# Binder substitutions against Prp from Urinicoccus massiliensis

A cysteine near the start of a helix is the signature residue of this target, the ribosomal processing cysteine protease Prp from Urinicoccus massiliensis. The starting design was a 63-residue minibinder with two helices. All structures and binding changes described here came from computational predictions, and none was measured.

Target sequence: MIQIDVYDVEGILTGFKAKGHAGNNQGEYDLVCAAVSILTQTCVESLHQVAGLAEKDIPYQMEDGFLSVKIDPATAEDKTIQIIFQTMVCGLEMIEKTARPYLKITGGKKC

Starting binder sequence: MSKKEEFKEELREFMGDLLDELVDEQADEEAEVFDPDEFRENLGKLFEAAIERVAEKGVKAFV

Backbone model:
């Protein structure tokens, strides 16, 4: 199971922690794992590429089966950053609807 | 076509459908703030780059 915890401070999305593997035993071609990886990595990349944050202001940790990021709440209040996080959360919720029990999302409900 | 290439095509199709749904959802809520065509193009480029990276690792490509 992939577990994703979405962080917020008073409704302002500030980051997430994603960990685990889908566990559907598909080997190296797991569609759920791949789609989650794309959404979570694209979120982190978008903070730099779209919102213009310097990499030093995007403190993330990435390992096999683990990705986390948490940015300063005052920085996160930016509209573009909120849309970046909301897009990731919405995409993950769309996957969760069809991928139970392989994906579970807590916090940050957008859809 | 190899298994890897077949997976890339399946993944590309899945992410494309997801992108379409995301564009529709954001256009309904944030149309005043975002140009939907620009949003789709930017997100699509990032998805494509990530698809290539994820497929090369193969595996439990969660990051």
């Amino acid at each position: 199971m992939i577990q994703i915890d979405v962080y917020d401070v008073e409704g302002i999305l500030t980051g997430f922690k994603a960990k685990g593997h889908a566990g559907n035993n598909q080997g190296e071609y797991d569609l759920v794992c791949a789609a989650v990886s794309i959404l979570t990595q694209t979120c982190v990349e978008s903070l730099h590429q779209v919102a213009g944050l310097a990499e030093k202001d995007i403190p993330y940790q990435m390992e096999d089966g683990f990705l986390s990021v948490k940015i300063d709440p005052a920085t996160a209040e930016d509209k573009t950053i909120q849309i970046i996080f909301q897009t990731m959360v919405c995409g993950l919720e769309m996957i969760e609807k069809t991928a139970r029990p392989y994906l579970k999302i807590t916090g940050g409900k957008k859809c | 076509m190899s298994k890897k290439e077949e997976f890339k095509e399946e993944l590309r199709e899945f992410m494309g459908d997801l992108l379409d749904e995301l564009v529709d959802e954001q256009a309904d809520e944030e149309a005043e703030v975002f140009d939907p065509d620009e949003f789709r193009e930017n997100l699509g480029k990032l998805f494509e780059a990530a698809i290539e990276r994820v497929a090369e690792k193969g595996v439990k490509a969660f990051v």

Residues belong to the binder unless marked as the target's. In the starting model, the first helix ran along a mostly nonpolar surface from target Y29 and L31, past L39 and M94, to I83. The second helix lay over target I38 and T42, and the tail reached target S37 and F66. Each step applied its substitutions to the best design so far.

## The first helix and the tail

The L18I/E30D/F62Y variant was predicted to bind about as well as the starting design, which stayed in place. I18 touched target I95 instead of L39, G91 and M94. The shorter D30 kept the salt bridge to target K79 but no longer reached I83. Y62 stayed against target G65 and F66, though without the backbone hydrogen bond to G65. The contacts did not explain why these losses cost so little.

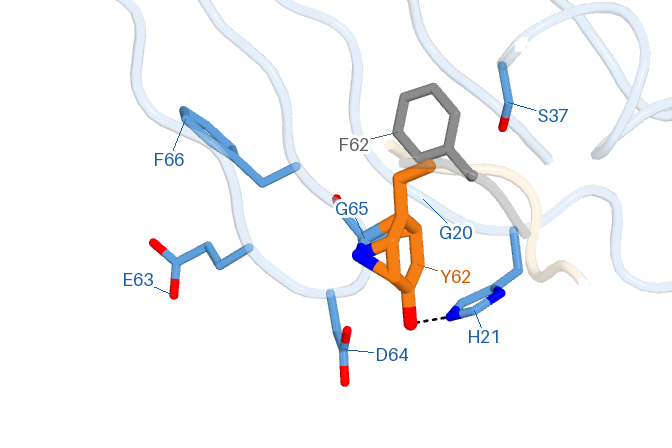
F62Y near target S37, G65 and F66, with the old side chain in gray, the new one in orange and target residues in blue. These views use one predicted model apiece and draw its polar contacts as dashes; the text follows the consensus of the predictions, so the two can differ.

The predicted affinity conferred by L11F/Q26H/K60G trailed far behind that of the starting design, and the variant could not be placed reliably on the target. L11 had nestled among target L31, A34 and I38, where a phenyl ring may have been too bulky. Q26H also replaced a hydrogen-bond partner of target T87, while K60G made the tail more flexible.

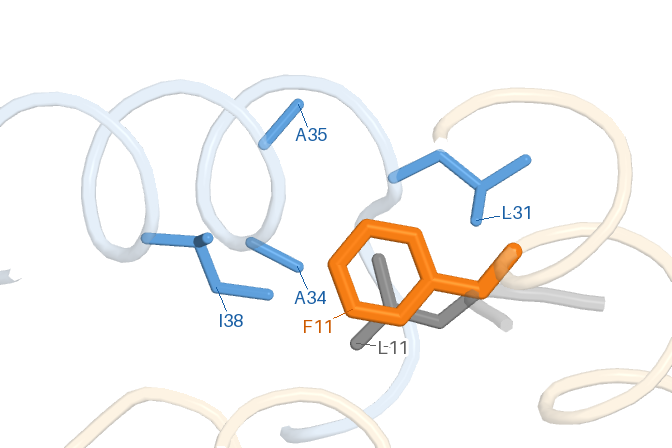
L11F beside target L31, A34, A35 and I38.

The short version for F7L/F34Y: likely much worse binding, by the prediction. F7 had spread its ring over target Y29, D30, L31 and A34, whereas L7 reached only L31. Y34 found target V50, but F14, L22 and E25 each lost a contact. The smaller side chain at position 7 was a plausible cause, although it was not tested alone.

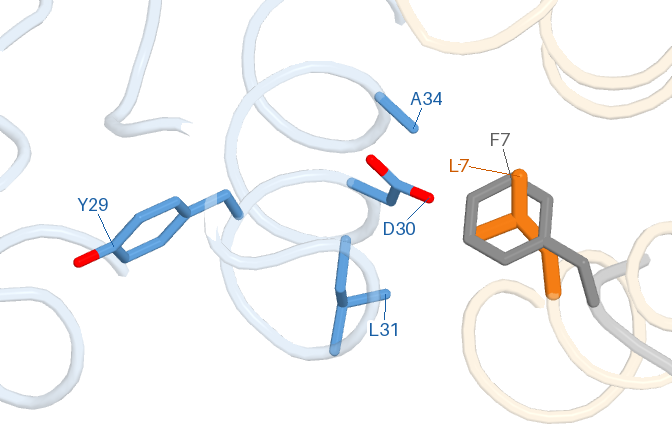
F7L beside target Y29, D30, L31 and A34.

F7L/F14L/E29D was predicted to destabilize the complex severely, and no dependable binding mode emerged. E29 had made no lasting contact. F7 and F14, however, had flanked target L31, with F14 also reaching target A35 and I95. Shrinking both rings to leucine probably left too little surface to hold this part of the helix.

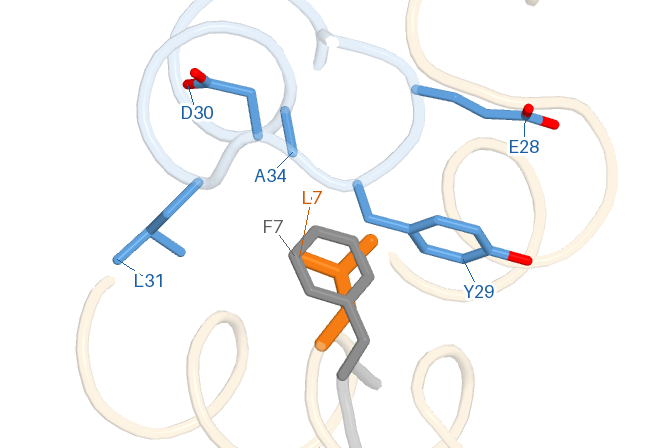
F7L with target E28, Y29, D30, L31 and A34.

The K4Q/L11F/V63A variant was a far weaker binder than the starting design in the model, which left its position uncertain. K4 had leaned on target Y29. V63 had touched target M62 and formed a backbone hydrogen bond to target S37, a bond that alanine could in principle keep. L11F had now appeared in two poor variants, strengthening the suspicion of crowding.

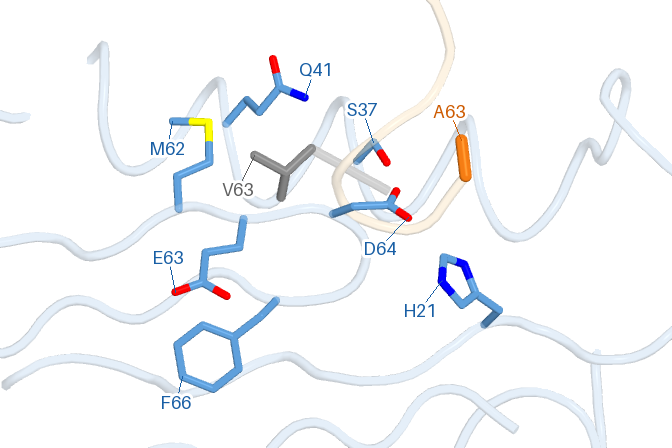
V63A near target S37, Q41 and M62, with the variant overlaid on the earlier design's pose.

## The central hydrophobic surface

The computed affinity conferred by L43F/I51A fell well short of the starting design's. F43 made fuller contact with target T42 and T87 than L43 had, and A51 still touched target I38. Despite some gains elsewhere, F14 lost target L31, M15 lost target L39 and L18 lost target G91. Changing side-chain sizes in the second helix may have shifted how the first one sat.

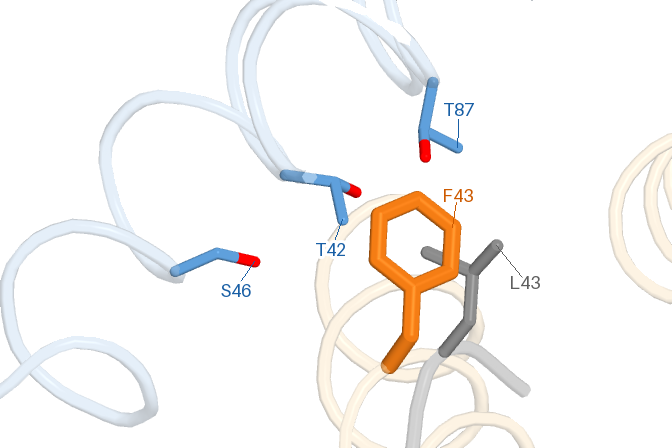
L43F beside target T42, S46 and T87.

For L18M/F47R/A50I, the short version was a large predicted loss of binding, with no trustworthy model of the complex. L18 had lain against target L39, G91 and M94, F47 against target I38, L39 and T42, and A50 against target I38. Putting a charged arginine on that largely nonpolar surface was the likeliest problem, though isoleucine could also have crowded position 50.

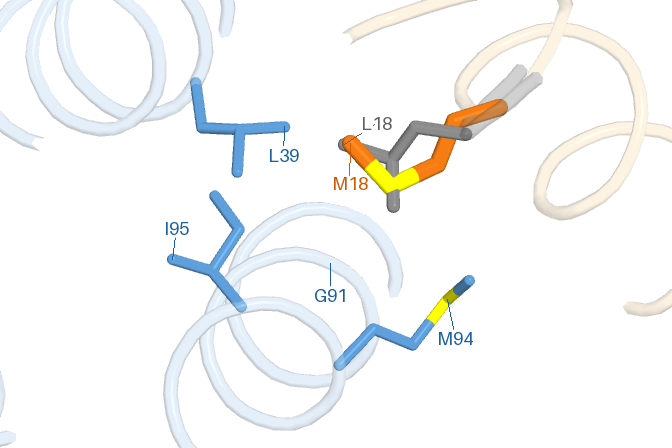
L18M among target L39, G91, M94 and I95.

The modelled outcome of F7D/L18F/G58I was a greatly destabilized complex with no well-defined arrangement. D7 replaced a broad ring with a small acid near target D30, risking repulsion as well as lost contact. F18 added bulk where leucine had faced target G91, and I58 restricted a loop that had only grazed target E28. Any of these could have contributed.

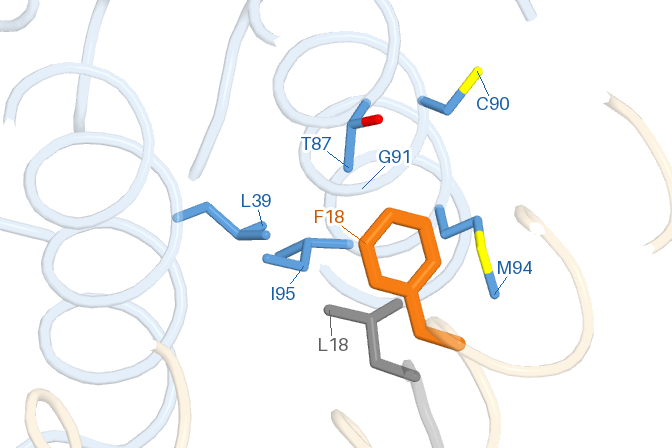
L18F with target L39, T87, C90, G91, M94 and I95.

The L18M/E25R/R53P variant was predicted to be a stronger binder than the starting design and became the best design so far. M18 kept target L39 and G91 and exchanged M94 for I95, perhaps because unbranched methionine adapted well to the hollow over glycine. R25 added target M94 to its contacts with C90 and C111, despite lying near the like-charged target K97. P53 gave up the hydrogen bond to target Q41.

Elsewhere, E10 gained target L31, L46 gained target S46 and V54 gained target S37. No single substitution could take the credit, but the result suggested that L18M had not been the main problem in L18M/F47R/A50I. All three were carried forward.

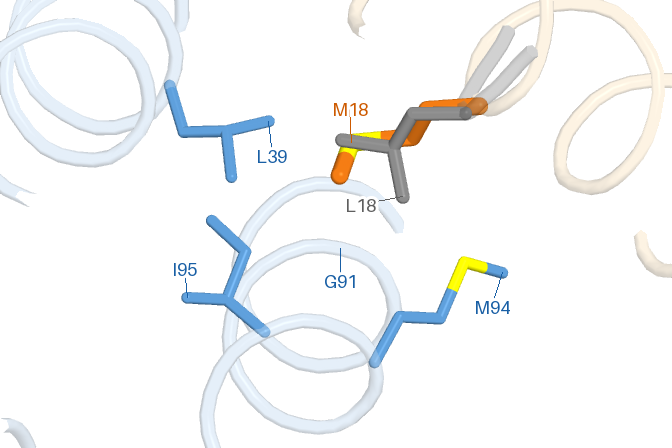
L18M facing target L39, G91, M94 and I95.

## The rim and the aromatic contacts

The predicted affinity conferred by K3E/K4I roughly equalled that of the best design so far, and the pair was not kept. I4 rested on target Y29 as lysine had. E3 made closer contact with that ring but brought a negative charge near target E28. The effects may have cancelled, or this end of the helix may simply have mattered little.

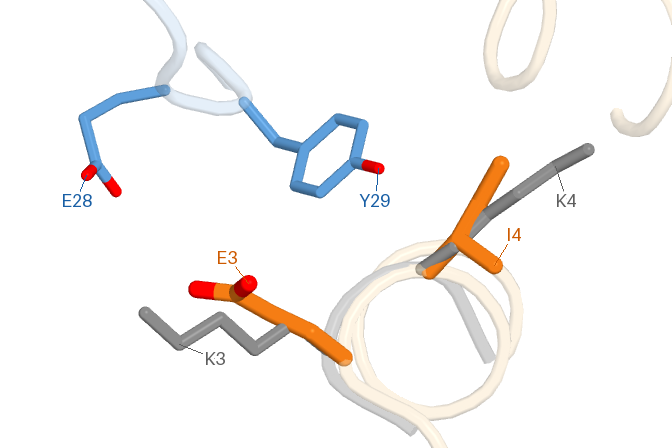
K3E/K4I beside target E28 and Y29.

In short, R25S/A55G/G58Q was expected to bind much worse, and its placement on the target was unreliable. Serine was too short to cover target C90, M94 and C111 as R25 had. A55 and G58 had only brushed target Y29 and E28, respectively, but moving a glycine from the loop into the helix could have disturbed the backbone leading to the tail.

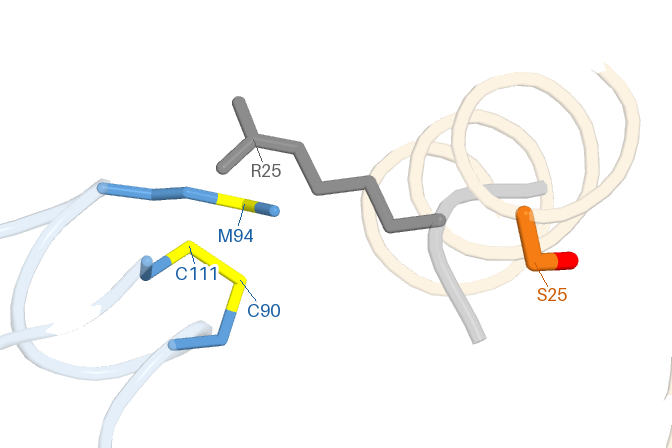
R25S near target C90, M94 and C111, with the variant overlaid on the earlier design's pose.

L22K/F47W strongly destabilized the complex in the prediction, leaving no credible docked structure. L22 had sat against target T87, C90 and M94, which offered no acidic partner for a lysine. Tryptophan kept position 47 aromatic but needed more room over target I38, L39 and T42. A buried charge, an oversized ring or both could have accounted for the loss.

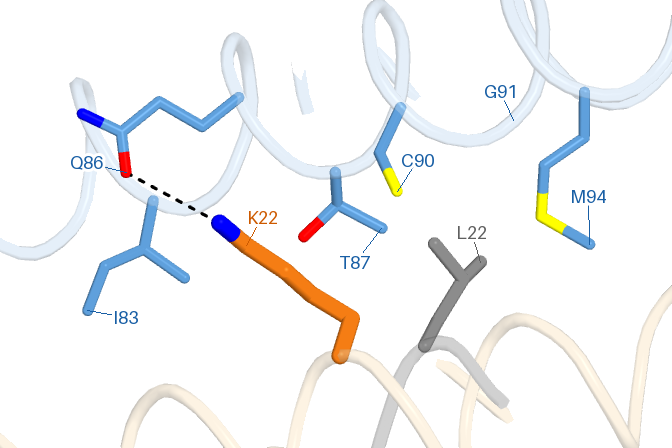
L22K among target I83, Q86, T87, C90, G91 and M94.

The F7W/L11M/F62Y variant was modelled as a far weaker binder than the best design so far, without a settled position on the target. F62 had occupied a pocket that included target C33, V36, S37 and F66. Since F62Y had earlier appeared in a neutral variant, suspicion fell more on W7 and M11, which reshaped neighboring contacts with target L31 and A34.

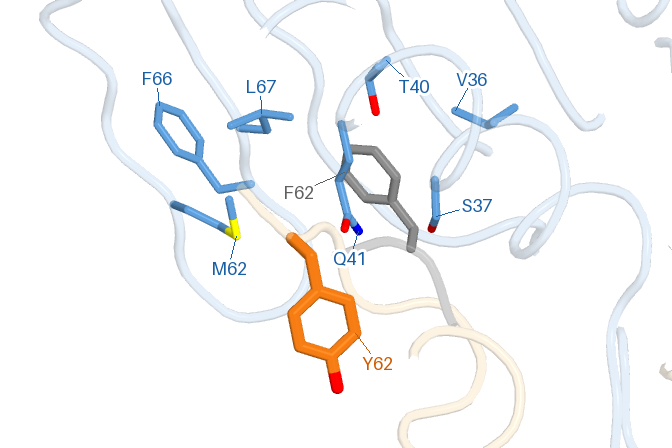
F62Y near target V36, S37, F66 and L67, with the variant overlaid on the earlier design's pose.

## The second helix and its flanking segments

The computed affinity conferred by F39L/L46A lagged far behind that of the best design so far. F39 had touched target I83 and T87, but L39 held no stable contact. A46 only skimmed target T42, where leucine had covered both T42 and S46. Both substitutions removed nonpolar bulk, and the new contacts made by L22 and L43 apparently did not compensate.

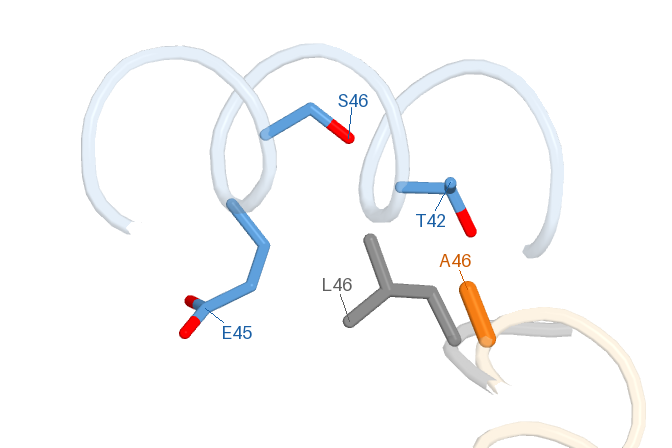
L46A beside target T42, E45 and S46.

The short version for I51T/V59I: much worse predicted binding, and no convincing fit to the target. I51 had been only lightly in touch with target I38, so the polar threonine may have acted through the binder's own core. V59 had lain against target E28 and Y29, with a backbone hydrogen bond to E28, and isoleucine might have crowded that close approach.

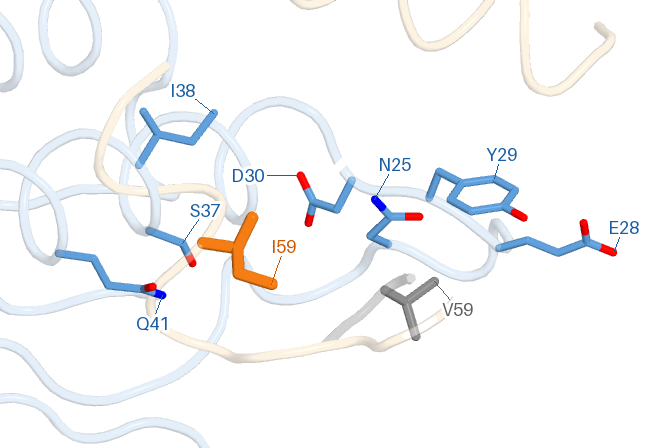
V59I near target E28, Y29 and D30, with the variant overlaid on the earlier design's pose.

The computed outcome of F7H/N42F/K60H was a sharply destabilized complex of uncertain geometry. N42 and K60 had made only glancing contact with target V50 and H21, respectively. Histidine offered a smaller, more polar ring than F7 against target Y29, D30, L31 and A34. The loss fitted the earlier results at position 7, although each of those had also involved other substitutions.

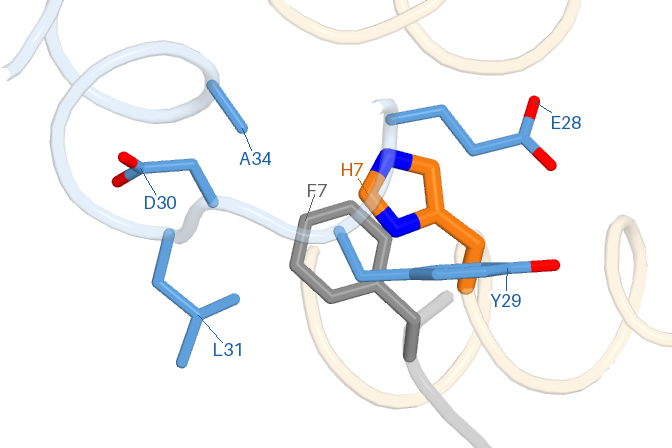
F7H with target E28, Y29, D30, L31 and A34.

The A50Q/E56A/V59A variant was predicted to bind more strongly than the best design so far and replaced it. Q50 touched target I38 as alanine had, and position 56 stayed clear of the target. A59 kept target Y29 but, in this model, lost the contact and backbone hydrogen bond with target E28. The contacts did not explain the gain. All three substitutions were carried forward.

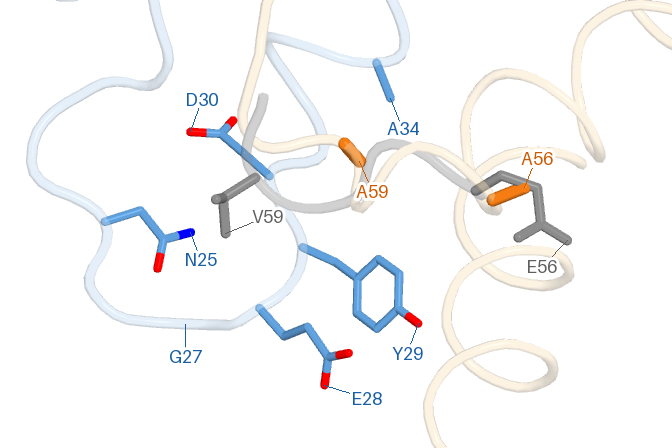
V59A and E56A, shown with target N25, E28, Y29, D30 and A34.

The modelled affinity conferred by F34Y/L46W/F62W trailed that of the best design so far. Y34 kept target I83, while W46 kept target T42 and traded S46 for the polar E45 and Q49. W62 shifted from target I2, T40 and L67 toward K19, H21 and C33, and hydrogen-bonded to the backbone of target G20. The larger rings may have displaced the tail, since K57 lost its salt bridge to target D64 and V63 lost target L67.

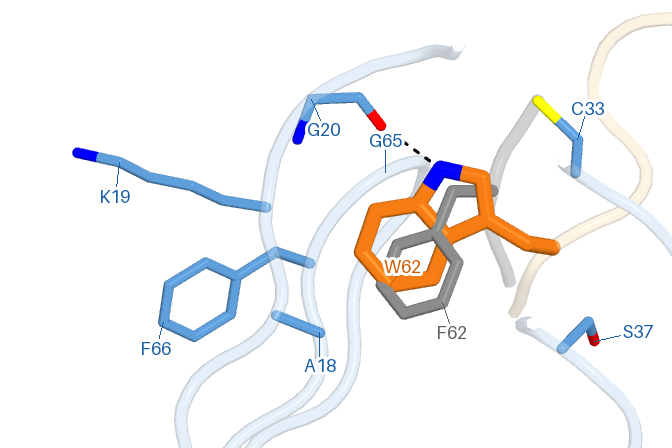
F62W among target A18, K19, G20, C33, S37, G65 and F66.

For E29L/E30Y, the short version was better predicted binding, and both substitutions were kept. E29 had made no lasting contact, whereas L29 lay against target I83 and Q86. Y30 stayed on target I83 and hydrogen-bonded to target T87, while E32 took over the salt bridge to target K79. V33 also gained target I83. Better burial of that isoleucine probably outweighed the contacts lost by R25 and F39.

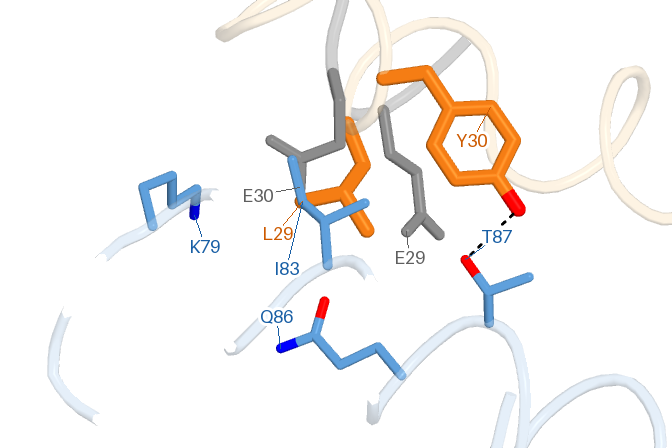
E29L/E30Y beside target K79, I83, Q86 and T87, with the old binder overlaid on the new pose.

## The whole interface

The best design overall carried L18M/E25R/E29L/E30Y/A50Q/R53P/E56A/V59A. It was predicted to bind far better than the starting design, with a confidently modelled interface.

Final binder sequence: MSKKEEFKEELREFMGDMLDELVDRQADLYAEVFDPDEFRENLGKLFEAQIEPVAAKGAKAFV

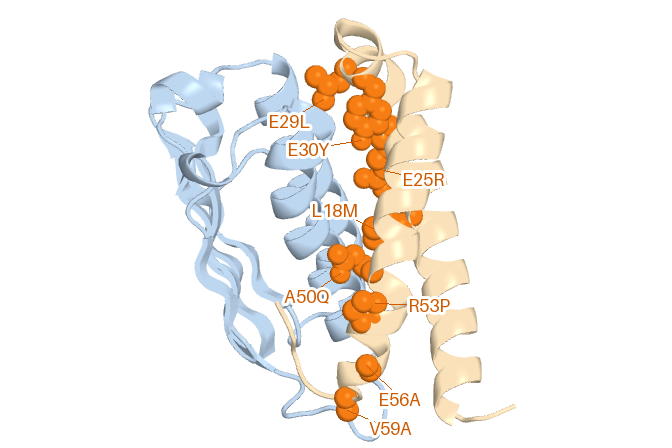
The final complex, with the target in pale blue, the binder in pale orange and side chains that differ from the start as orange spheres.

Because substitutions always came in groups, preferences at single positions remained inferences. The predictions favored a continuous, closely fitted hydrophobic face: F7, L11 and F14 around target L31, M15 and F47 over target I38 and L39, a flexible methionine at position 18 over target G91, and L22 against target C90 and M94. They also favored keeping F39 and L46 bulky, and covering target I83 with L29 and Y30 while an acidic side chain paired with target K79.

In the tail, the favored design had alanine at position 59, whose backbone bond to target E28 was back in the final model. It retained F62, although that ring's only clear contact there was target S37. Positions 3 and 4 appeared tolerant. The predictions argued against replacing F7, putting a ring at position 11, shrinking the central nonpolar side chains or introducing charge at positions 22 and 47.